# Reading the interface of a minibinder against a DUF3599 family protein

An arginine stands out at this site on the target, a DUF3599 family protein. It sits on a strand near a pair of glutamates, and its long side chain can both pack against carbon and donate hydrogen bonds. The binder was a 79-residue helical miniprotein.

Target sequence: MSFQLPPIPEAILNTEVTITSNSGCDDFGNLLPDAINKSMFRYEFEKLVNKTQEGLNIRYIVNLFCNKLNFVVSEGDNVSFVIPDYCLIKGVVQSVSFPPNPDGSIHHFEIVVGEVTEHEL

Starting binder sequence: GVKDLSDEELAELAAAIMNGEVPKDEEVLEVLIRWLDKRGFKLYSFLARAARRIVAEIDDPDERREAIKRELGPKKPLV

In silico complex, binder last:
Amino acid sequence: MSFQLPPIPEAILNTEVTITSNSGCDDFGNLLPDAINKSMFRYEFEKLVNKTQEGLNIRYIVNLFCNKLNFVVSEGDNVSFVIPDYCLIKGVVQSVSFPPNPDGSIHHFEIVVGEVTEHEL
Amino acid sequence: GVKDLSDEELAELAAAIMNGEVPKDEEVLEVLIRWLDKRGFKLYSFLARAARRIVAEIDDPDERREAIKRELGPKKPLV
């Protein structure tokens, strides 16, 4: 019998993240305004190590986690958030996943943000 | 030793870690980590791995609880 994990505790979803989507052009080539959305996430840095013919390729990414999203997040969206008293992080969404509950509903959202950069506040 | 843990027991352990509790048994944490990885629950796996490090490095129960609370707080970027 399958079992459902409890949701991510709200107390650890402690960072406001801004996600900006390029809306592209209309049928006439006019630029549409970007969509700017904000939500509370948990972030975790992750070290990725890949072996290549030239040696180890080490990269650092950010994973974002939340229980619910009220807007669409897509590959290519721009991500920014502040780590208080430290820096501004910027990056680009590389993937979105939504691990399921046993009944097939979405348990939570995981967003991979790659090639993050640090910026002074 | 570690016995076969049910999905319900593993889910309860994961929830406990997310609420700042630290399991005492590294072998139980190894089982939990593998179970979480198989299911694709990266956040829970990150925190279970942090709990494993805490248990390996710190013996005092009060210090373990403070360490897991720090892991549940905001993270600094990698240098």
């Amino acid at each position: 019998m399958s079992f459902q994990l409890p949701p991510i505790p709200e107390a650890i979803l402690n960072t406001e993240v801004t996600i900006t989507s390029n809306s592209g052009c209309d049928d006439f080539g006019n630029l549409l305004p970007d969509a700017i959305n904000k939500s509370m996430f948990r972030y975790e840095f992750e070290k990725l190590v890949n072996k290549t013919q030239e040696g180890l390729n080490i990269r650092y990414i950010v994973n974002l986690f939340c229980n619910k999203l009220n807007f669409v997040v897509s590959e290519g969206d721009n991500v920014s958030f502040v780590i208080p008293d430290y820096c501004l992080i910027k990056g680009v969404v590389q993937s979105v996943s939504f691990p399921p509950n046993p009944d097939g509903s979405i348990h939570h959202f995981e967003i991979v943000v790659g090639e993050v950069t640090e910026h002074e506040l | 030793g570690v016995k076969d843990l049910s999905d319900e027991e593993l889910a309860e352990l994961a929830a406990a870690i997310m609420n700042g509790e630290v399991p005492k048994d590294e072998e139980v944490l190894e089982v939990l980590i593998r179970w979480l990885d198989k299911r694709g629950f990266k956040l829970y796996s990150f925190l279970a791995r942090a709990a494993r490090r805490i248990v390996a490095e710190i013996d005092d129960p009060d210090e373990r609880r403070e360490a897991i609370k720090r892991e549940l707080g905001p993270k600094k970027p990698l240098v």

All structures and binding effects here are model predictions, not experimental findings.

At the start, the binder's helices 1 and 2 lay against the target's N-terminal loop, from Phe3 to Pro9. Helix 3 met the target's strands around Glu44, Phe65 and Glu110, while helix 4 and the tail ran past that arginine, Arg42. Each trial made one replacement in the parent sequence, meaning the best design up to that point.

## 1. L72F

With L72F, affinity for the target was predicted to decrease. The binder's Leu72, in helix 4, packed against target Ile12 and made a backbone hydrogen bond to target Arg42. Phenylalanine kept both, but binder Ala11 and Met18 lost their packing on target Leu5 and Ile12, respectively. The rigid ring may have nudged the binder out of position.

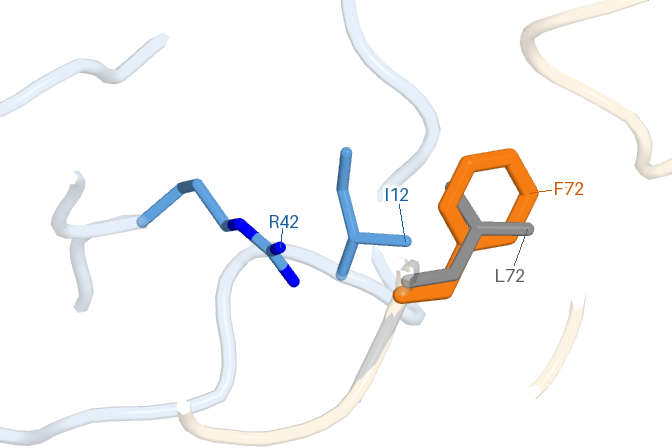
L72F beside target Ile12 and Arg42, with the old side chain in gray, the new one in orange and target residues in blue. Here and below, any dashes link polar atoms that lie close in one sampled model; a bond that most other predictions lack is treated as absent in the text.

## 2. K42Y

When K42Y was tried, modelled binding held about steady. The binder's Lys42, in helix 3, formed a salt bridge with target Glu46, hydrogen-bonded to Asn63 and packed on Phe65 and Glu110. Tyrosine retained only the Glu110 packing and a backbone hydrogen bond to that residue, while binder Leu43 gained a similar bond. The positive charge therefore seemed dispensable.

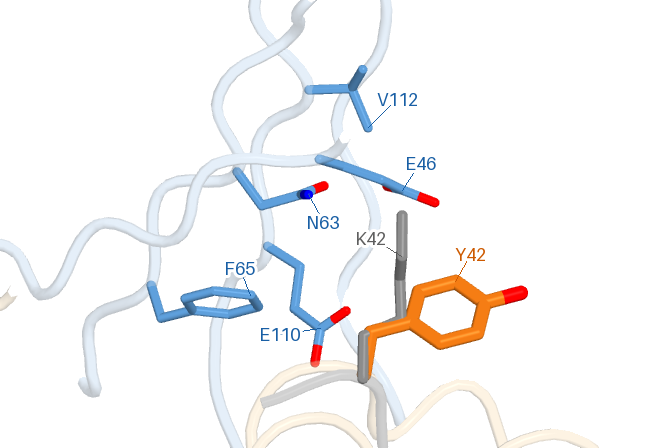
K42Y with target Glu46, Asn63, Phe65 and Glu110.

## 3. K42R

For the modelled complex, K42R was an affinity-reducing change. Arginine preserved the lysine's salt bridge to target Glu46, its hydrogen bond to Asn63 and its packing, but lost the backbone hydrogen bond to Glu110. Since tyrosine had kept that bond, it may have mattered more than the charge.

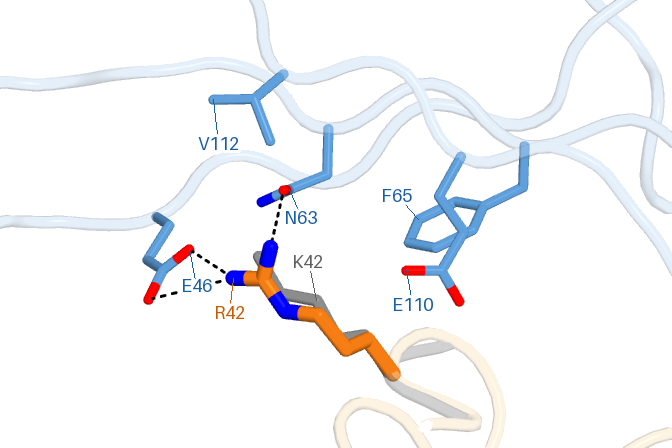
K42R with target Glu46, Asn63, Phe65 and Glu110.

## 4. K75N

The K75N variant and the parent sequence were predicted to bind about equally. Lys75, in the binder's tail, formed a salt bridge with target Glu44 but also lay near the like charge of Arg42. Asparagine hydrogen-bonded to Arg42 and packed on target Tyr43, replacing a backbone bond to that tyrosine. Losing an attraction and a repulsion together may have evened out.

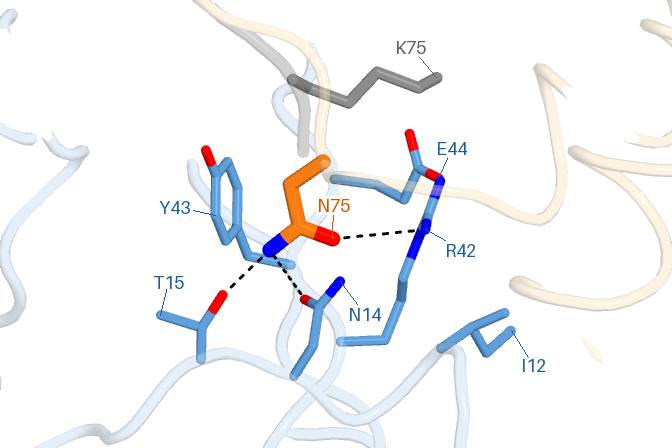
K75N with target Arg42, Tyr43 and Glu44.

## 5. F46I

F46I improved on the parent sequence in predicted binding. The binder's Phe46, in helix 3, had spread across target Glu44, Glu46, Asn63 and Phe65, whereas isoleucine touched only Glu44. Binder Lys42 also lost its packing on target Glu110. Lost contacts do not explain a gain, though a smaller hydrophobic group may have sat more comfortably on this largely polar surface. F46I was carried forward.

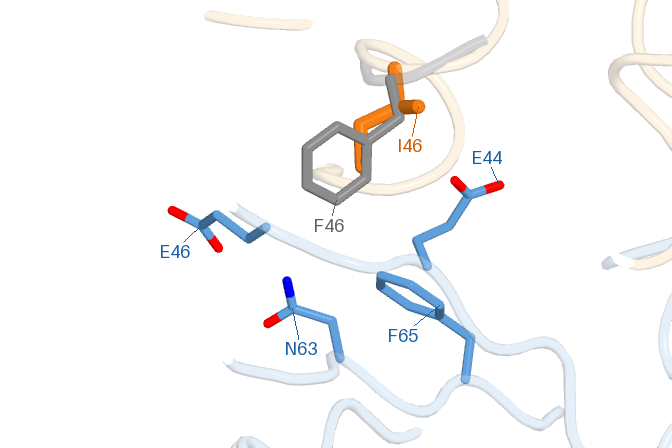
F46I with target Glu44, Glu46, Asn63 and Phe65.

## 6. L43N

With L43N, affinity was expected to fall sharply, and the complex could no longer be modelled with confidence. The binder's Leu43, in helix 3, had nestled among target Ile8, Phe65, Arg42 and Glu44. Leucine suits the first two and the carbon stems of the charged pair. A polar amide probably could not replace that packing or repay the cost of shedding its water.

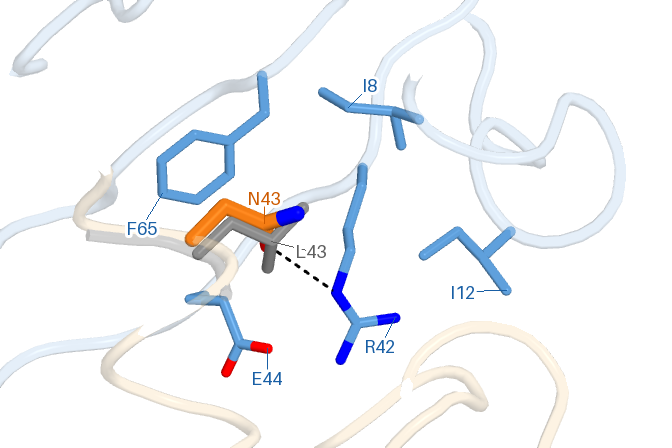
L43N with target Ile8, Arg42, Glu44 and Phe65.

## 7. L72Q

When L72Q was tried, computed binding dropped. Glutamine kept the backbone hydrogen bond to target Arg42 but gave up the leucine's packing on Ile12, and binder Leu43 lost contact with target Glu44. A polar side chain was probably a poor neighbour for the hydrophobic Ile12.

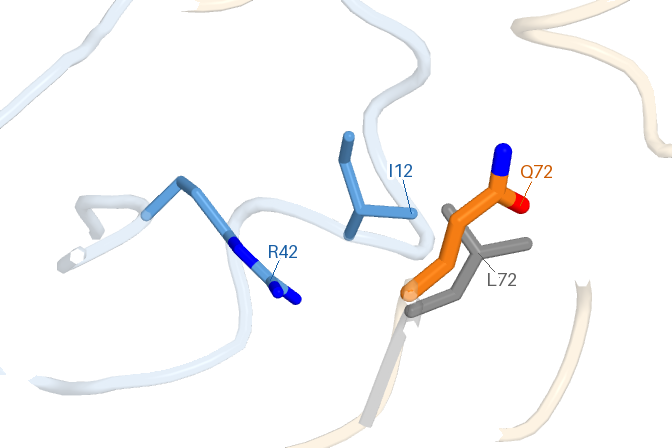
L72Q with target Ile12 and Arg42.

## 8. N19M

In the model, N19M was roughly an affinity-neutral change. The binder's Asn19, in helix 1, only grazed target Pro9, while methionine packed against it. Methionine is a natural partner for a proline ring, but this contact was perhaps too peripheral to matter.

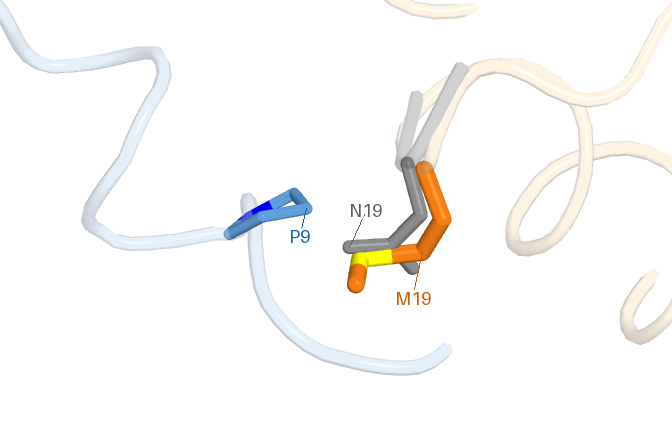
N19M with target Pro9.

## 9. L47Y

Set against the parent sequence, the L47Y variant was predicted to bind more weakly. The binder's Leu47, in helix 3, had only slight contact with target Ile12, Arg42 and Glu44. Tyrosine hydrogen-bonded to the latter two. Those bonds alone do not explain a decline; the ring may have crowded the interface, or the bonds may merely have replaced ones made with water.

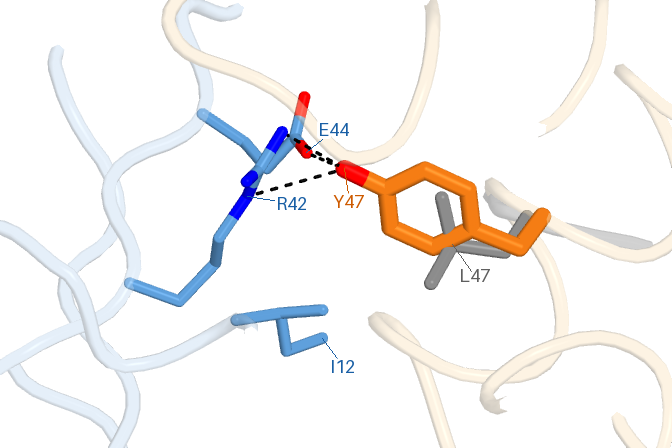
L47Y with target Ile12, Arg42 and Glu44.

## 10. L36Q

L36Q was a large regression in predicted binding, leaving no reliable placement of the binder on the target. The binder's Leu36, in helix 2, had only brushed target Leu5, so direct contact could hardly account for the result. More likely, a hydrophobic side chain here supported the binder's own fold.

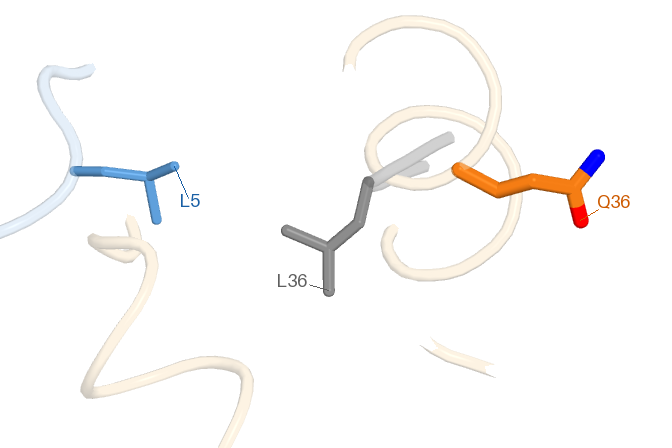
L36Q laid onto the parent sequence's pose, with target Leu5.

## 11. L36W

With L36W, affinity was expected to stay about where it was. Tryptophan packed on target Leu5, which the leucine had scarcely reached, but binder Tyr44 lost its own contact with that residue and Ala11 lost target Phe3. Taken with the glutamine result, this suggested that hydrophobic character mattered more than size at binder position 36.

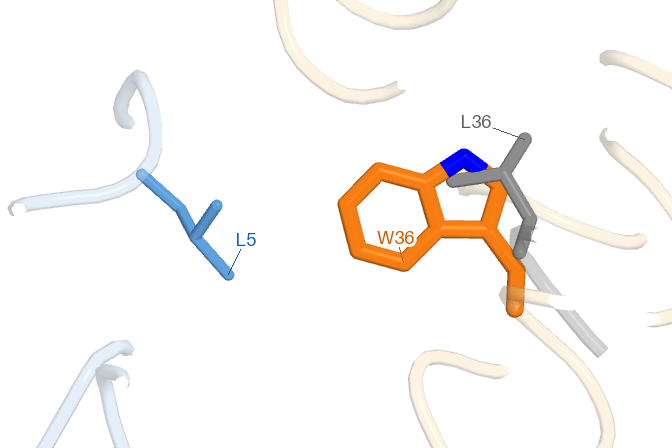
L36W with target Leu5.

## 12. L72V

When L72V was tried, binding barely moved, according to the model. Valine made only faint contact with target Ile12 and Arg42. The tail rearranged, with binder Lys75 trading contacts on target Tyr43 and Glu44 for ones on Asn14 and Arg42, and binder Pro77 reaching target Pro84. These may have compensated, and valine brought neither a bulky ring nor a polar group next to Ile12.

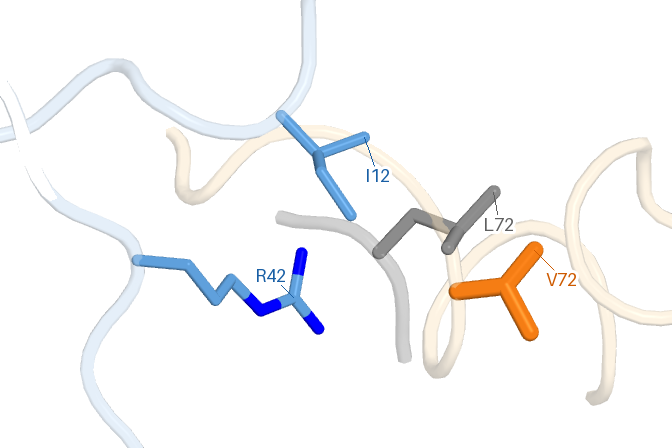
L72V with target Ile12 and Arg42.

## 13. I46K

For the binder in complex with the target, I46K was predicted to reduce affinity. Lysine packed on target Glu44 as the isoleucine had, adding a salt bridge to it and a hydrogen bond to the backbone of target Phe45. However, nearby binder Lys42 lost its bonds to target Glu46 and Asn63, while regaining packing on Glu110. The lysines may have repelled each other, or the new charge may have been costly to bury.

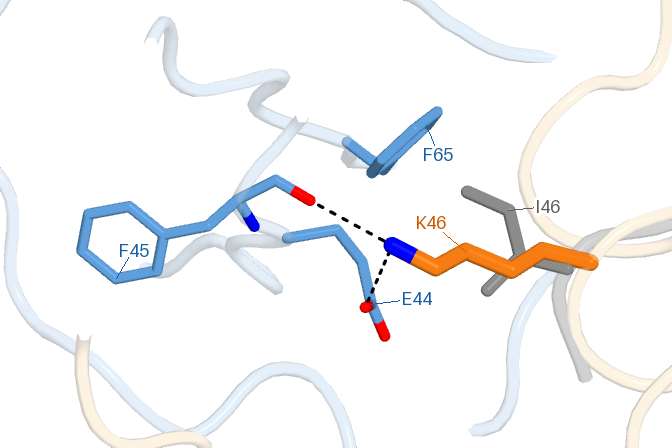
I46K with target Glu44, Phe45 and Phe65.

## 14. L72Y

Compared with the parent sequence, the L72Y variant bound more weakly in the model. Tyrosine kept the leucine's contacts with target Ile12 and Arg42 and added a backbone hydrogen bond to Asn14. Elsewhere, binder Pro77 gained target Ile83, while binder Tyr44 lost target Leu5. As with phenylalanine, packing on the target's N-terminal loop suffered, suggesting that a ring here shifted the binder.

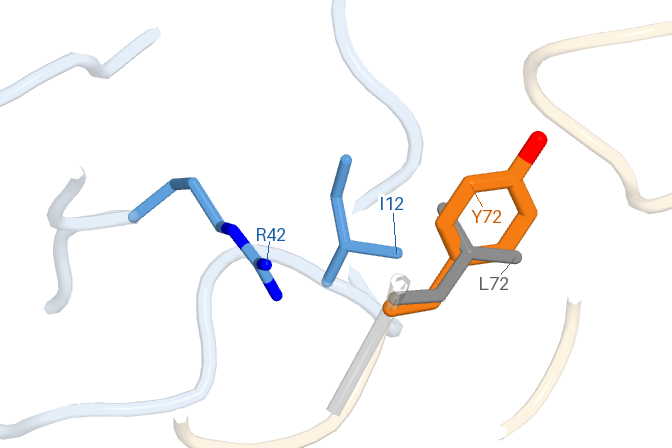
L72Y with target Ile12 and Arg42.

## 15. K76R

K76R brought essentially no change in predicted binding. Lys76, in the binder's tail, packed on target Tyr86, and arginine did the same, although binder Glu8 lost contact with target Phe3. Both side chains are long and positively charged, so either could plausibly lie against an aromatic ring.

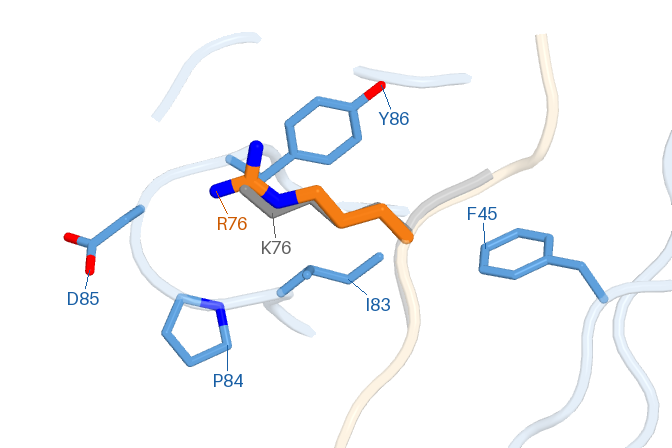
K76R with target Tyr86 and its neighbours Phe45, Ile83, Pro84 and Asp85.

## 16. Y44H

With Y44H, affinity for the target was predicted to increase. The binder's Tyr44, in helix 3, packed on target Ile8 and His107 and reached to Leu5 and the backbone of Pro6. Histidine only skimmed target Ile8, His107 and His108. Binder Phe41 gained packing on target Pro100, while Ala11 lost Phe3. The contacts offered no clear explanation, though the smaller ring may have let Phe41 settle more closely. Y44H was carried forward.

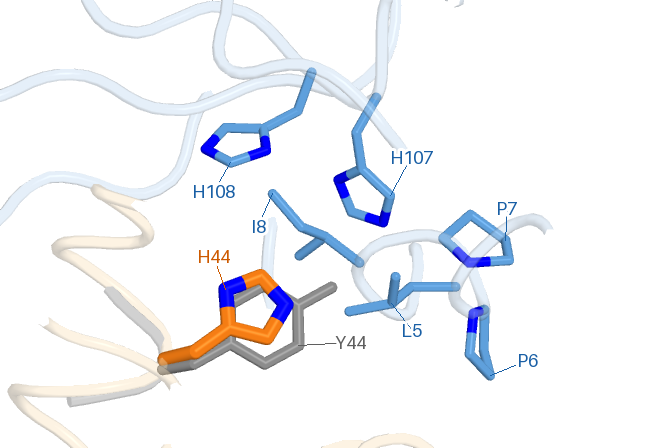
Y44H with target Leu5, Pro6, Ile8, His107 and His108.

## What the target wants from a binder

The best design combined F46I and Y44H. It was predicted to bind far better than the starting design, with a confidently modelled interface.

Final binder sequence: GVKDLSDEELAELAAAIMNGEVPKDEEVLEVLIRWLDKRGFKLHSILARAARRIVAEIDDPDERREAIKRELGPKKPLV

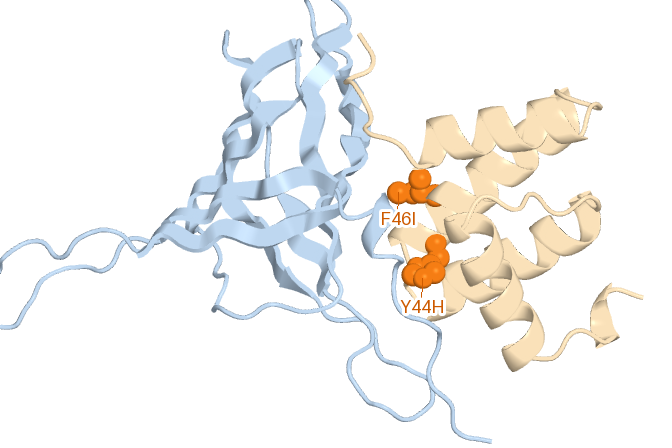
The whole final complex, with the target in pale blue, the binder in pale orange and the side chains that differ from the start as orange spheres.

The predictions favored a hydrophobic centre, with binder Leu43 set among target Ile8, Arg42, Glu44 and Phe65. Binder Phe41, Trp35 and helix 1 covered the target's loops, and the tail reached target Phe45, Tyr60 and Tyr86, though most of those contacts went untested. Binder position 36 needed a hydrophobic side chain, with leucine or tryptophan serving. Position 72, beside target Ile12, suited an aliphatic one such as leucine or valine.

On helix 3, the predictions favored modest size, with histidine at 44, isoleucine at 46 and leucine at 47. Position 42 accepted lysine or tyrosine, both of which kept the backbone bond to target Glu110. Binder positions 19, 75 and 76 tolerated the replacements tried.

The model argued against polar amides at binder positions 36, 43 and 72, aromatic rings at 47 and 72, arginine at 42 and lysine at 46. On this surface, adding a salt bridge or hydrogen bond was no assurance of better predicted binding.